The target was a copper chaperone from unclassified Cyanobacteriota.

Target sequence, possibly a single domain: MTRYFQVPTIMCVGCADTIRGALFNLDAHAKVTIDVGKKVVGIDSQLSSVSIQEAIVNTGHEVTEQ

Starting minibinder: SLRNRVKRIAARTETEKDLRRAVEFLERNRDNIIRLIFSLSADEREDLGESFHGLLQAGVKIPGVSRRLKRRLRKIMKVFAEAMDKAAALQ

The predicted pose of the binder on its target:
């Protein structure tokens, strides 16, 4: 089940790669999609929404669940 | 140039004091940086975006950064992120 998060501080492809890496480090089986233009992270993972949001915040970004 | 100053500040931000000075600079130059973003090519915006992302990372990696300073940083970065989207839509 894919959950979606708005990350309004995403500005670049390399920035998105950092977020993807952080999520993958927590769950190596996560399926992560990032739309830089819409500033949306989609993730299918066993991680809780709190864990996902904390991981994104720990990269320096702001996040809310949609 | 303003672009080069932003890149240099991002590359040299290592302490809480550096980050506070960086945030103050970005806030003082907000409108000029927005105008800059609209003048840049897609490649130049991507490069500038990497500098801004480096500052966001510094906000969580540098010891002693207050929640207030983190909020100020994220607030100004949301402004620049929005400007980048609008500039891209015009191409």
């Amino acid at each position: 089940m894919t959950r979606y998060f708005q990350v309004p501080t995403i500005m670049c492809v390399g920035c998105a790669d950092t977020i993807r890496g952080a999520l993958f480090n927590l769950d190596a089986h996560a399926k992560v999609t990032i739309d830089v233009g819409k500033k949306v992270v989609g993730i299918d993972s066993q991680l809780s929404s709190v864990s996902i949001q904390e991981a994104i915040v720990n990269t320096g970004h702001e996040v809310t669940e949609q | 140039s303003l672009r080069n100053r932003v890149k240099r500040i991002a590359a040299r931000t290592e302490t809480e004091k550096d980050l506070r000075r960086a945030v103050e600079f970005l806030e003082r130059n907000r409108d000029n940086i927005i105008r800059l973003i609209f003048s840049l090519s897609a490649d130049e915006r991507e490069d500038l975006g990497e500098s801004f992302h480096g500052l966001l990372q510094a906000g969580v990696k540098i010891p002693g950064v207050s929640r207030r300073l983190k909020r100020r940083l994220r607030k100004i970065m949301k402004v620049f992120a929005e400007a980048m989207d609008k500039a891209a839509a015009l191409q």

All structures and effects described here were computed, and none was measured by experiment.

## Mutant 1

The starting design served as the first template, and Leu56 to Met was made in its third helix. The leucine had packed against the target's Thr9 and Gly60. The mutant's predicted affinity sank below the template's. Methionine lay against the target's His61 instead, and the binder's Val60 lost its contact with Gly60. Branched leucine probably fitted this spot better than a longer, more flexible chain.

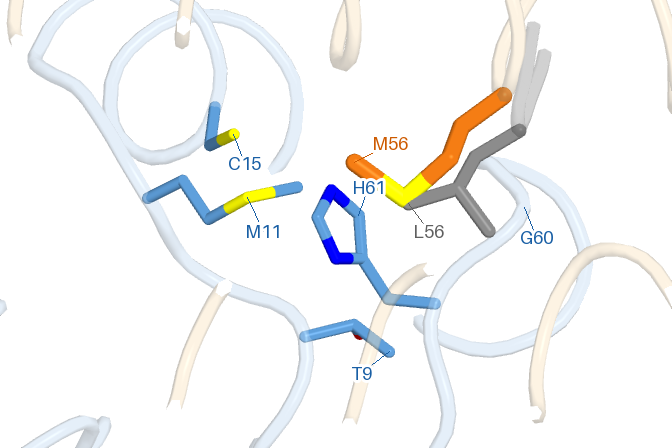
Leu56 to Met near the target's Thr9, Gly60 and His61, with the old side chain gray, the new one orange and target residues blue. These views use one predicted model apiece and draw its polar contacts as dashes; only those that persist from model to model count as bonds in the text.

## Mutant 2

Lys78 to Ile, in helix 4, replaced a residue that touched the target's Pro8 and formed a salt bridge with its Glu62. Predicted affinity registered as about level, and the template was kept. Isoleucine packed against Pro8, Thr9 and Glu62, while the binder's Arg74 took up a salt bridge with Glu62. These gains may have offset the lost ion pair.

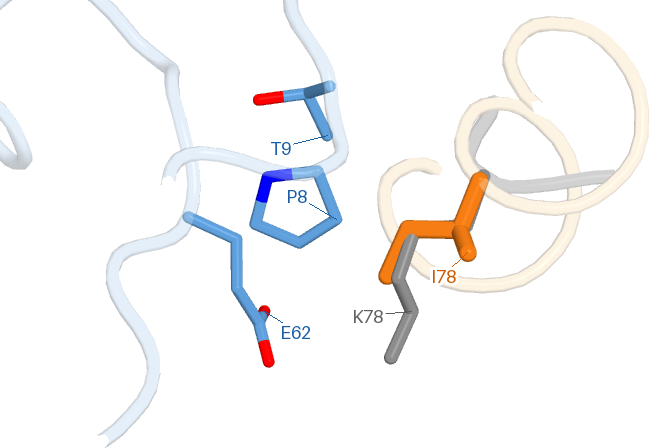
Lys78 to Ile beside the target's Pro8, Thr9 and Glu62.

## Mutant 3

Glu50 to Gln was combined with Ala81 to Val. In helix 3, Glu50 had touched the target's Cys12 and hydrogen-bonded to its Gly14 backbone; in helix 4, Ala81 had rested on the target's Thr9 and Met11. The pair yielded a binder expected to grip less firmly than the template. Gln50 only grazed the target. Val81 kept alanine's partners, but the binder's Met77 and Met84 left Met11. Either the missing hydrogen bond or the extra bulk could have been responsible.

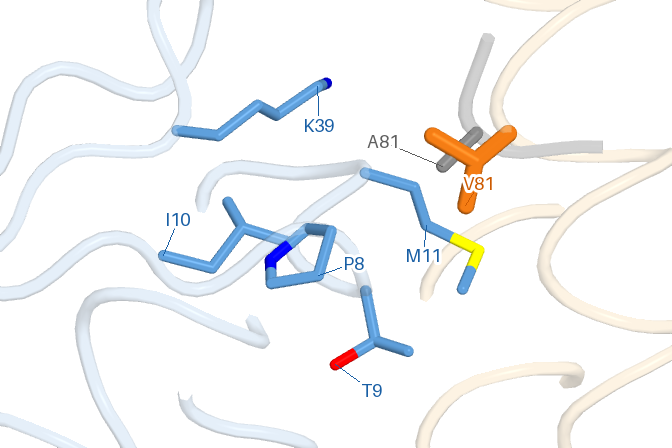
Ala81 to Val beside the target's Thr9 and Met11.

## Mutant 4

Glu50 to Arg and Leu56 to Trp altered the contacts with the target's Cys12 and Gly14, and with its Thr9 and Gly60, respectively. Predicted affinity fell far below the template's. No reliable complex emerged, so the effects of charge reversal and of a bulky ring could not be separated.

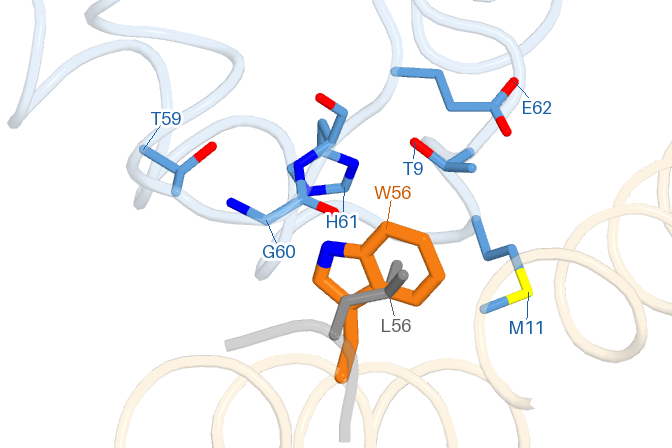
Leu56 to Trp near the target's Thr9, Gly60 and His61.

## Mutant 5

Leu56 to Glu put a charge where leucine had met the target's Thr9 and Gly60. The prediction showed a steep drop in affinity. Glutamate merely brushed the surface, and the binder's Glu46 and Val60 also lost packing. A carboxylate is costly to strip of water and probably suited this site poorly.

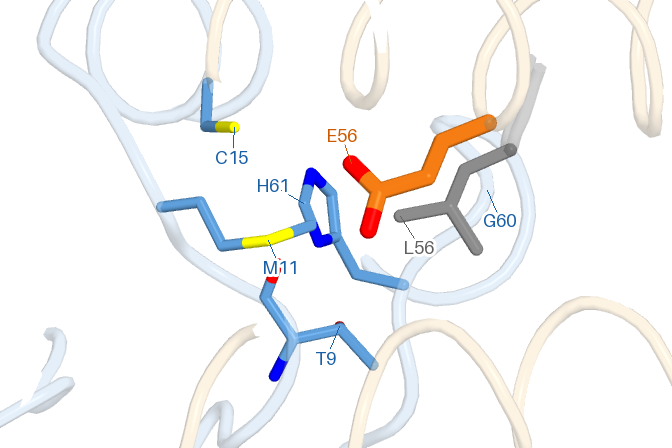
Leu56 to Glu near the target's Thr9, Met11 and Gly60.

## Mutant 6

Ala81 to Asn and Asp85 to Ser both lay in helix 4. Alanine had touched the target's Thr9 and Met11, and aspartate had formed a salt bridge with its Lys39. The resulting binder was expected to hold far more weakly than the template. Its placement was uncertain, leaving the cause open, although a larger polar residue may have been awkward against Met11.

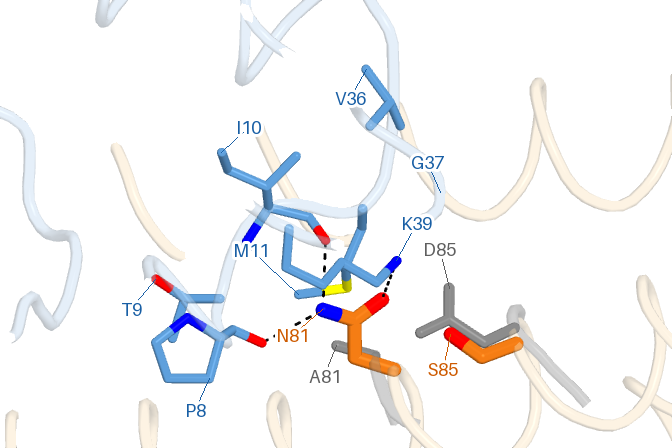
Ala81 to Asn and Asp85 to Ser near the target's Thr9, Met11 and Lys39.

## Mutant 7

Glu46 to Phe replaced a helix 3 residue that packed on the target's Cys12 and Val13 and hydrogen-bonded to the backbone of Val13 and Gly14. Predicted affinity sank far below the template's. Phenylalanine found no stable contact. Backbone NH groups at the start of a helix, as here in the target, often welcome a carboxylate, and a phenyl ring could not fill that role.

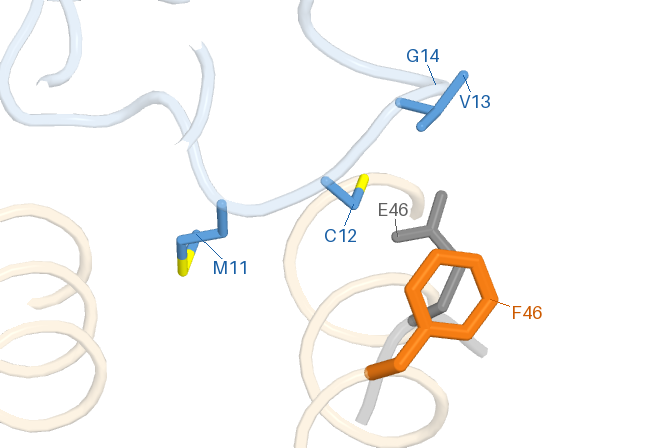
Glu46 to Phe beside the target's Cys12, Val13 and Gly14.

## Mutant 8

Gln57 to Arg changed a helix 3 residue that only skimmed the target's Thr18, Thr59 and Gly60. Computed affinity was essentially unchanged, and the template stayed. Arginine likewise skimmed Thr18 and Thr59, suggesting a peripheral position that contributed little.

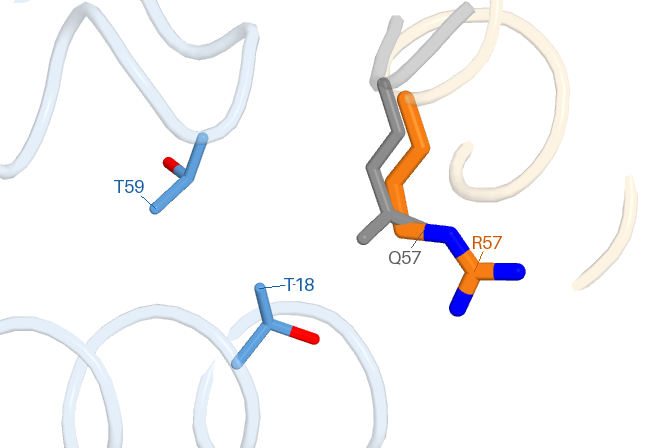
Gln57 to Arg near the target's Thr18 and Thr59.

## Mutant 9

Lys78 to Ser shortened the side chain that reached the target's Pro8 and Glu62. This gave a binder with a much weaker predicted grip. Serine touched only Pro8. Since uncharged isoleucine had been tolerated, the loss probably reflected too little bulk to reach Glu62 more than the missing charge alone.

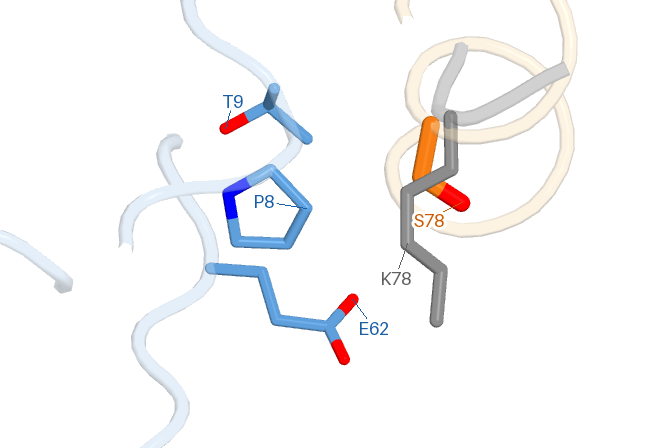
Lys78 to Ser near the target's Pro8 and Glu62.

## Mutant 10

Asp85 to Ala removed the carboxylate paired with the target's Lys39. Predicted affinity rose above the template's, and this mutant became the new template. Alanine scarcely touched the target's Gly37 and Lys39, and the binder's Met84 left Met11, so the contacts did not explain the gain. Exposed salt bridges often contribute little, and alanine may have steadied the helix.

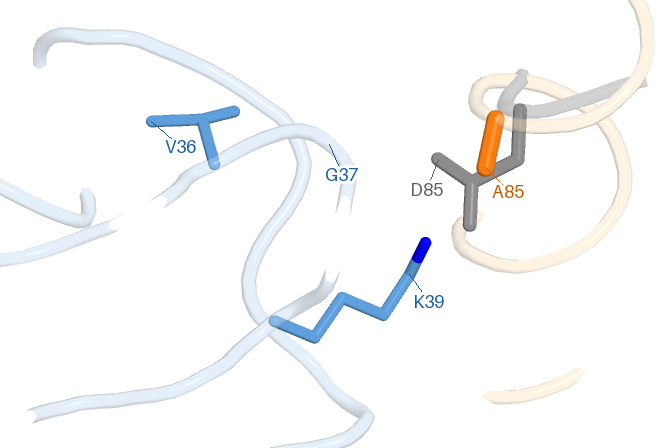
Asp85 to Ala near the target's Gly37 and Lys39.

## Mutant 11

Leu56 to Ala was paired with Met77 to Leu in helix 4. In the new template, these residues packed on the target's Gly60 and Met11, respectively. Computed affinity dropped sharply, and no dependable binding geometry was found. Lost nonpolar packing was a plausible cause, but neither edit was tested alone.

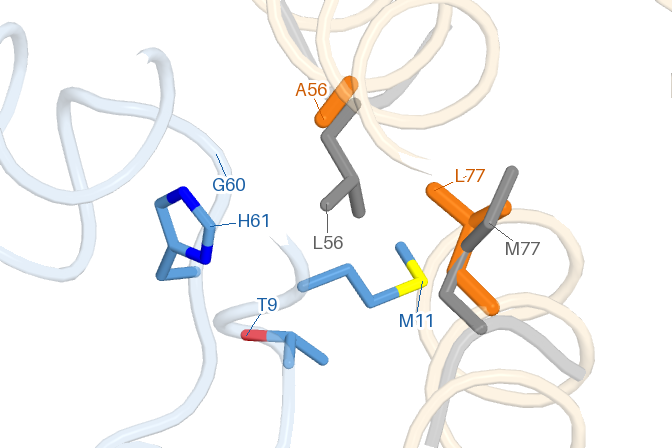
Leu56 to Ala and Met77 to Leu near the target's Met11 and Gly60.

## Mutant 12

Glu50 to Leu accompanied Lys78 to Tyr. Glutamate had hydrogen-bonded to the target's Gly14 backbone, and lysine had engaged its Pro8 and Glu62. The edits produced a binder predicted to hold much less firmly. Leu50 packed on Cys12 and Gly14 without the hydrogen bond, and Tyr78 touched only Pro8. As with serine, losing Glu62 may have mattered, though either edit could have contributed.

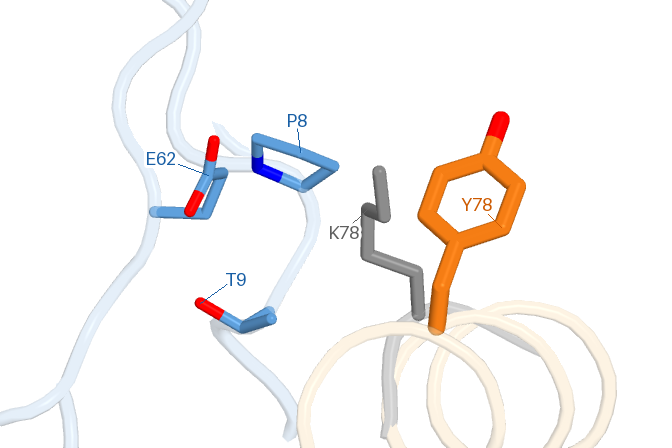
Lys78 to Tyr near the target's Pro8 and Glu62.

## Mutant 13

Phe52 to Leu and His53 to Tyr changed neighbors in helix 3. Phenylalanine had packed on the target's Met11; histidine had touched its Gly14, Cys15 and Thr18, hydrogen-bonding to the last. Predicted affinity climbed above the template's, and both edits were carried forward. Leu52 kept the Met11 contact, while Tyr53 packed on the target's Cys15, Thr18 and His61 and hydrogen-bonded to its Thr59 backbone. The binder's Leu56 also gained contacts with Thr9 and His61. Tyrosine's longer reach may have helped, but the credit belonged to the pair.

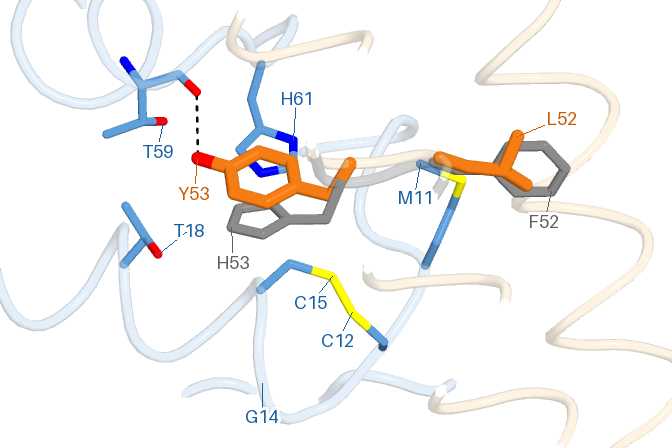
Phe52 to Leu and His53 to Tyr near the target's Met11, Cys15, Thr18, Thr59 and His61.

## Mutant 14

Leu56 to Gln and Val60 to Ile altered two helix 3 residues that met the target's Gly60, with leucine also covering its Thr9 and His61. The calculation indicated a large loss of affinity and gave no trustworthy arrangement. This was consistent with a preference for leucine at position 56, although isoleucine's share was unknown.

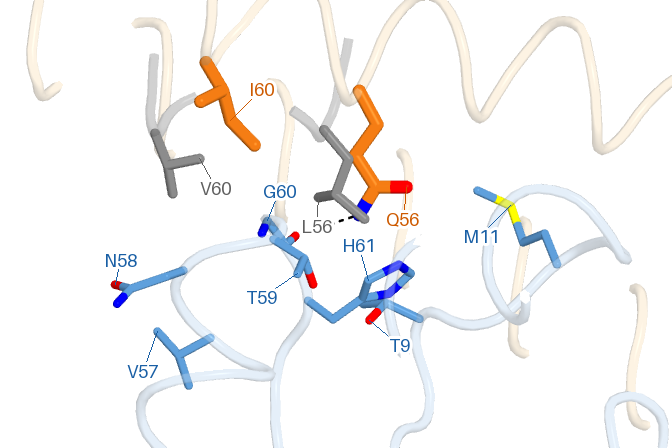
Leu56 to Gln and Val60 to Ile near the target's Thr9, Gly60 and His61.

## Mutant 15

Gly49 to Leu added a side chain where helix 3 passed lightly over the target's Met11, Cys12 and Cys15. The edit yielded a binder expected to grip far more weakly. The complex could not be modelled with confidence, but glycine had probably allowed a close approach that leucine obstructed.

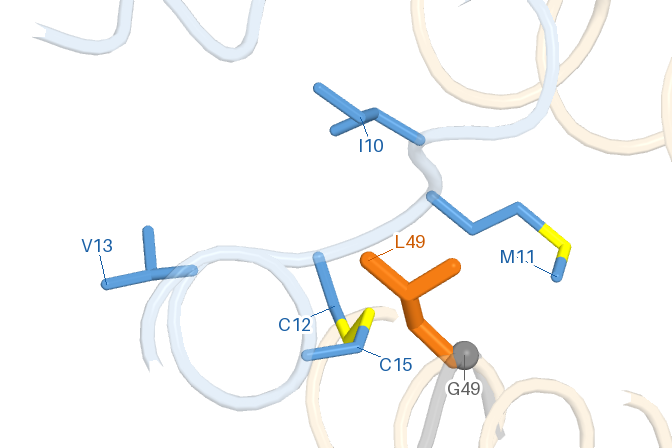
Gly49 to Leu, laid onto the template's pose, beside the target's Met11, Cys12 and Cys15.

## Mutant 16

Leu52 to Lys and Tyr53 to Lys replaced the residues covering the target's Met11 and its Cys15, Thr18 and His61. Predicted affinity ended far below the template's, with no well-defined complex. Two adjacent positive charges were probably ill suited to this uncharged patch.

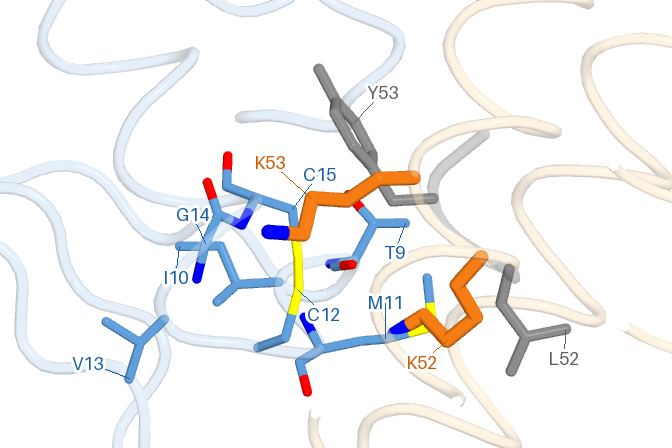
Leu52 to Lys and Tyr53 to Lys, laid onto the template's pose, near the target's Met11 and Cys15.

## Mutant 17

Tyr53 to His and Ala85 to Asp restored two starting residues. Tyrosine had packed on the target's Cys15, Thr18 and His61 and bonded to its Thr59 backbone, whereas alanine had hardly touched the target. Computed affinity went down. Histidine hydrogen-bonded to Thr18 and His61 instead, and aspartate regained the target's Lys39, but the binder's Leu56 lost Thr9 and His61. The result fitted the earlier gains without showing which reversal cost more.

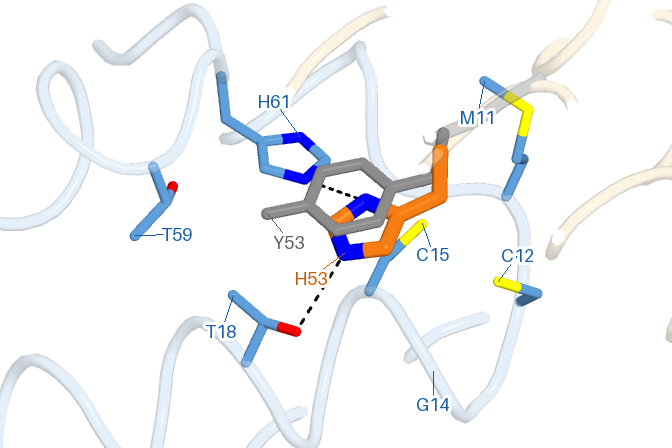
Tyr53 to His near the target's Cys15, Thr18, Thr59 and His61.

## The final design

The best design was mutant 13, carrying Phe52 to Leu, His53 to Tyr and Asp85 to Ala. Its interface was modelled with confidence, and it was predicted to bind far better than the starting design.

Final sequence: SLRNRVKRIAARTETEKDLRRAVEFLERNRDNIIRLIFSLSADEREDLGESLYGLLQAGVKIPGVSRRLKRRLRKIMKVFAEAMAKAAALQ

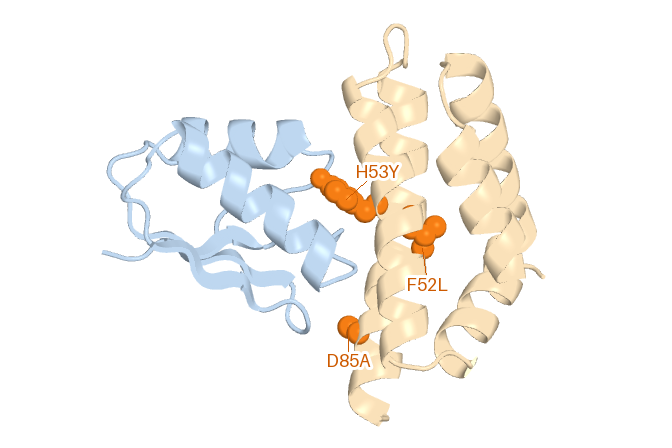
The final complex, with the target pale blue, the binder pale orange and the side chains that differ from the start as orange spheres.

On binder helix 3, the predictions favored glutamate at position 46 to meet the target's Val13 and Gly14 backbone, glycine at 49 to leave room, and leucine at 56 against the target's Thr9, Gly60 and His61, with Val60 alongside. They also favored Leu52 together with Tyr53, the first covering the target's Met11 and the second reaching its Cys15, Thr18, His61 and Thr59 backbone.

On helix 4, the binder's Met77 and small Ala81 lay against the target's Met11 and Thr9, respectively, though neither was varied alone. Position 78 did best with a side chain that touched both Pro8 and Glu62 of the target, as lysine and isoleucine did, and position 85 preferred alanine to a salt-bridging aspartate. The predictions argued against losing the carboxylate at 46, adding bulk at 49, placing charge at 56 or paired lysines at 52 and 53, and shrinking 78 to serine.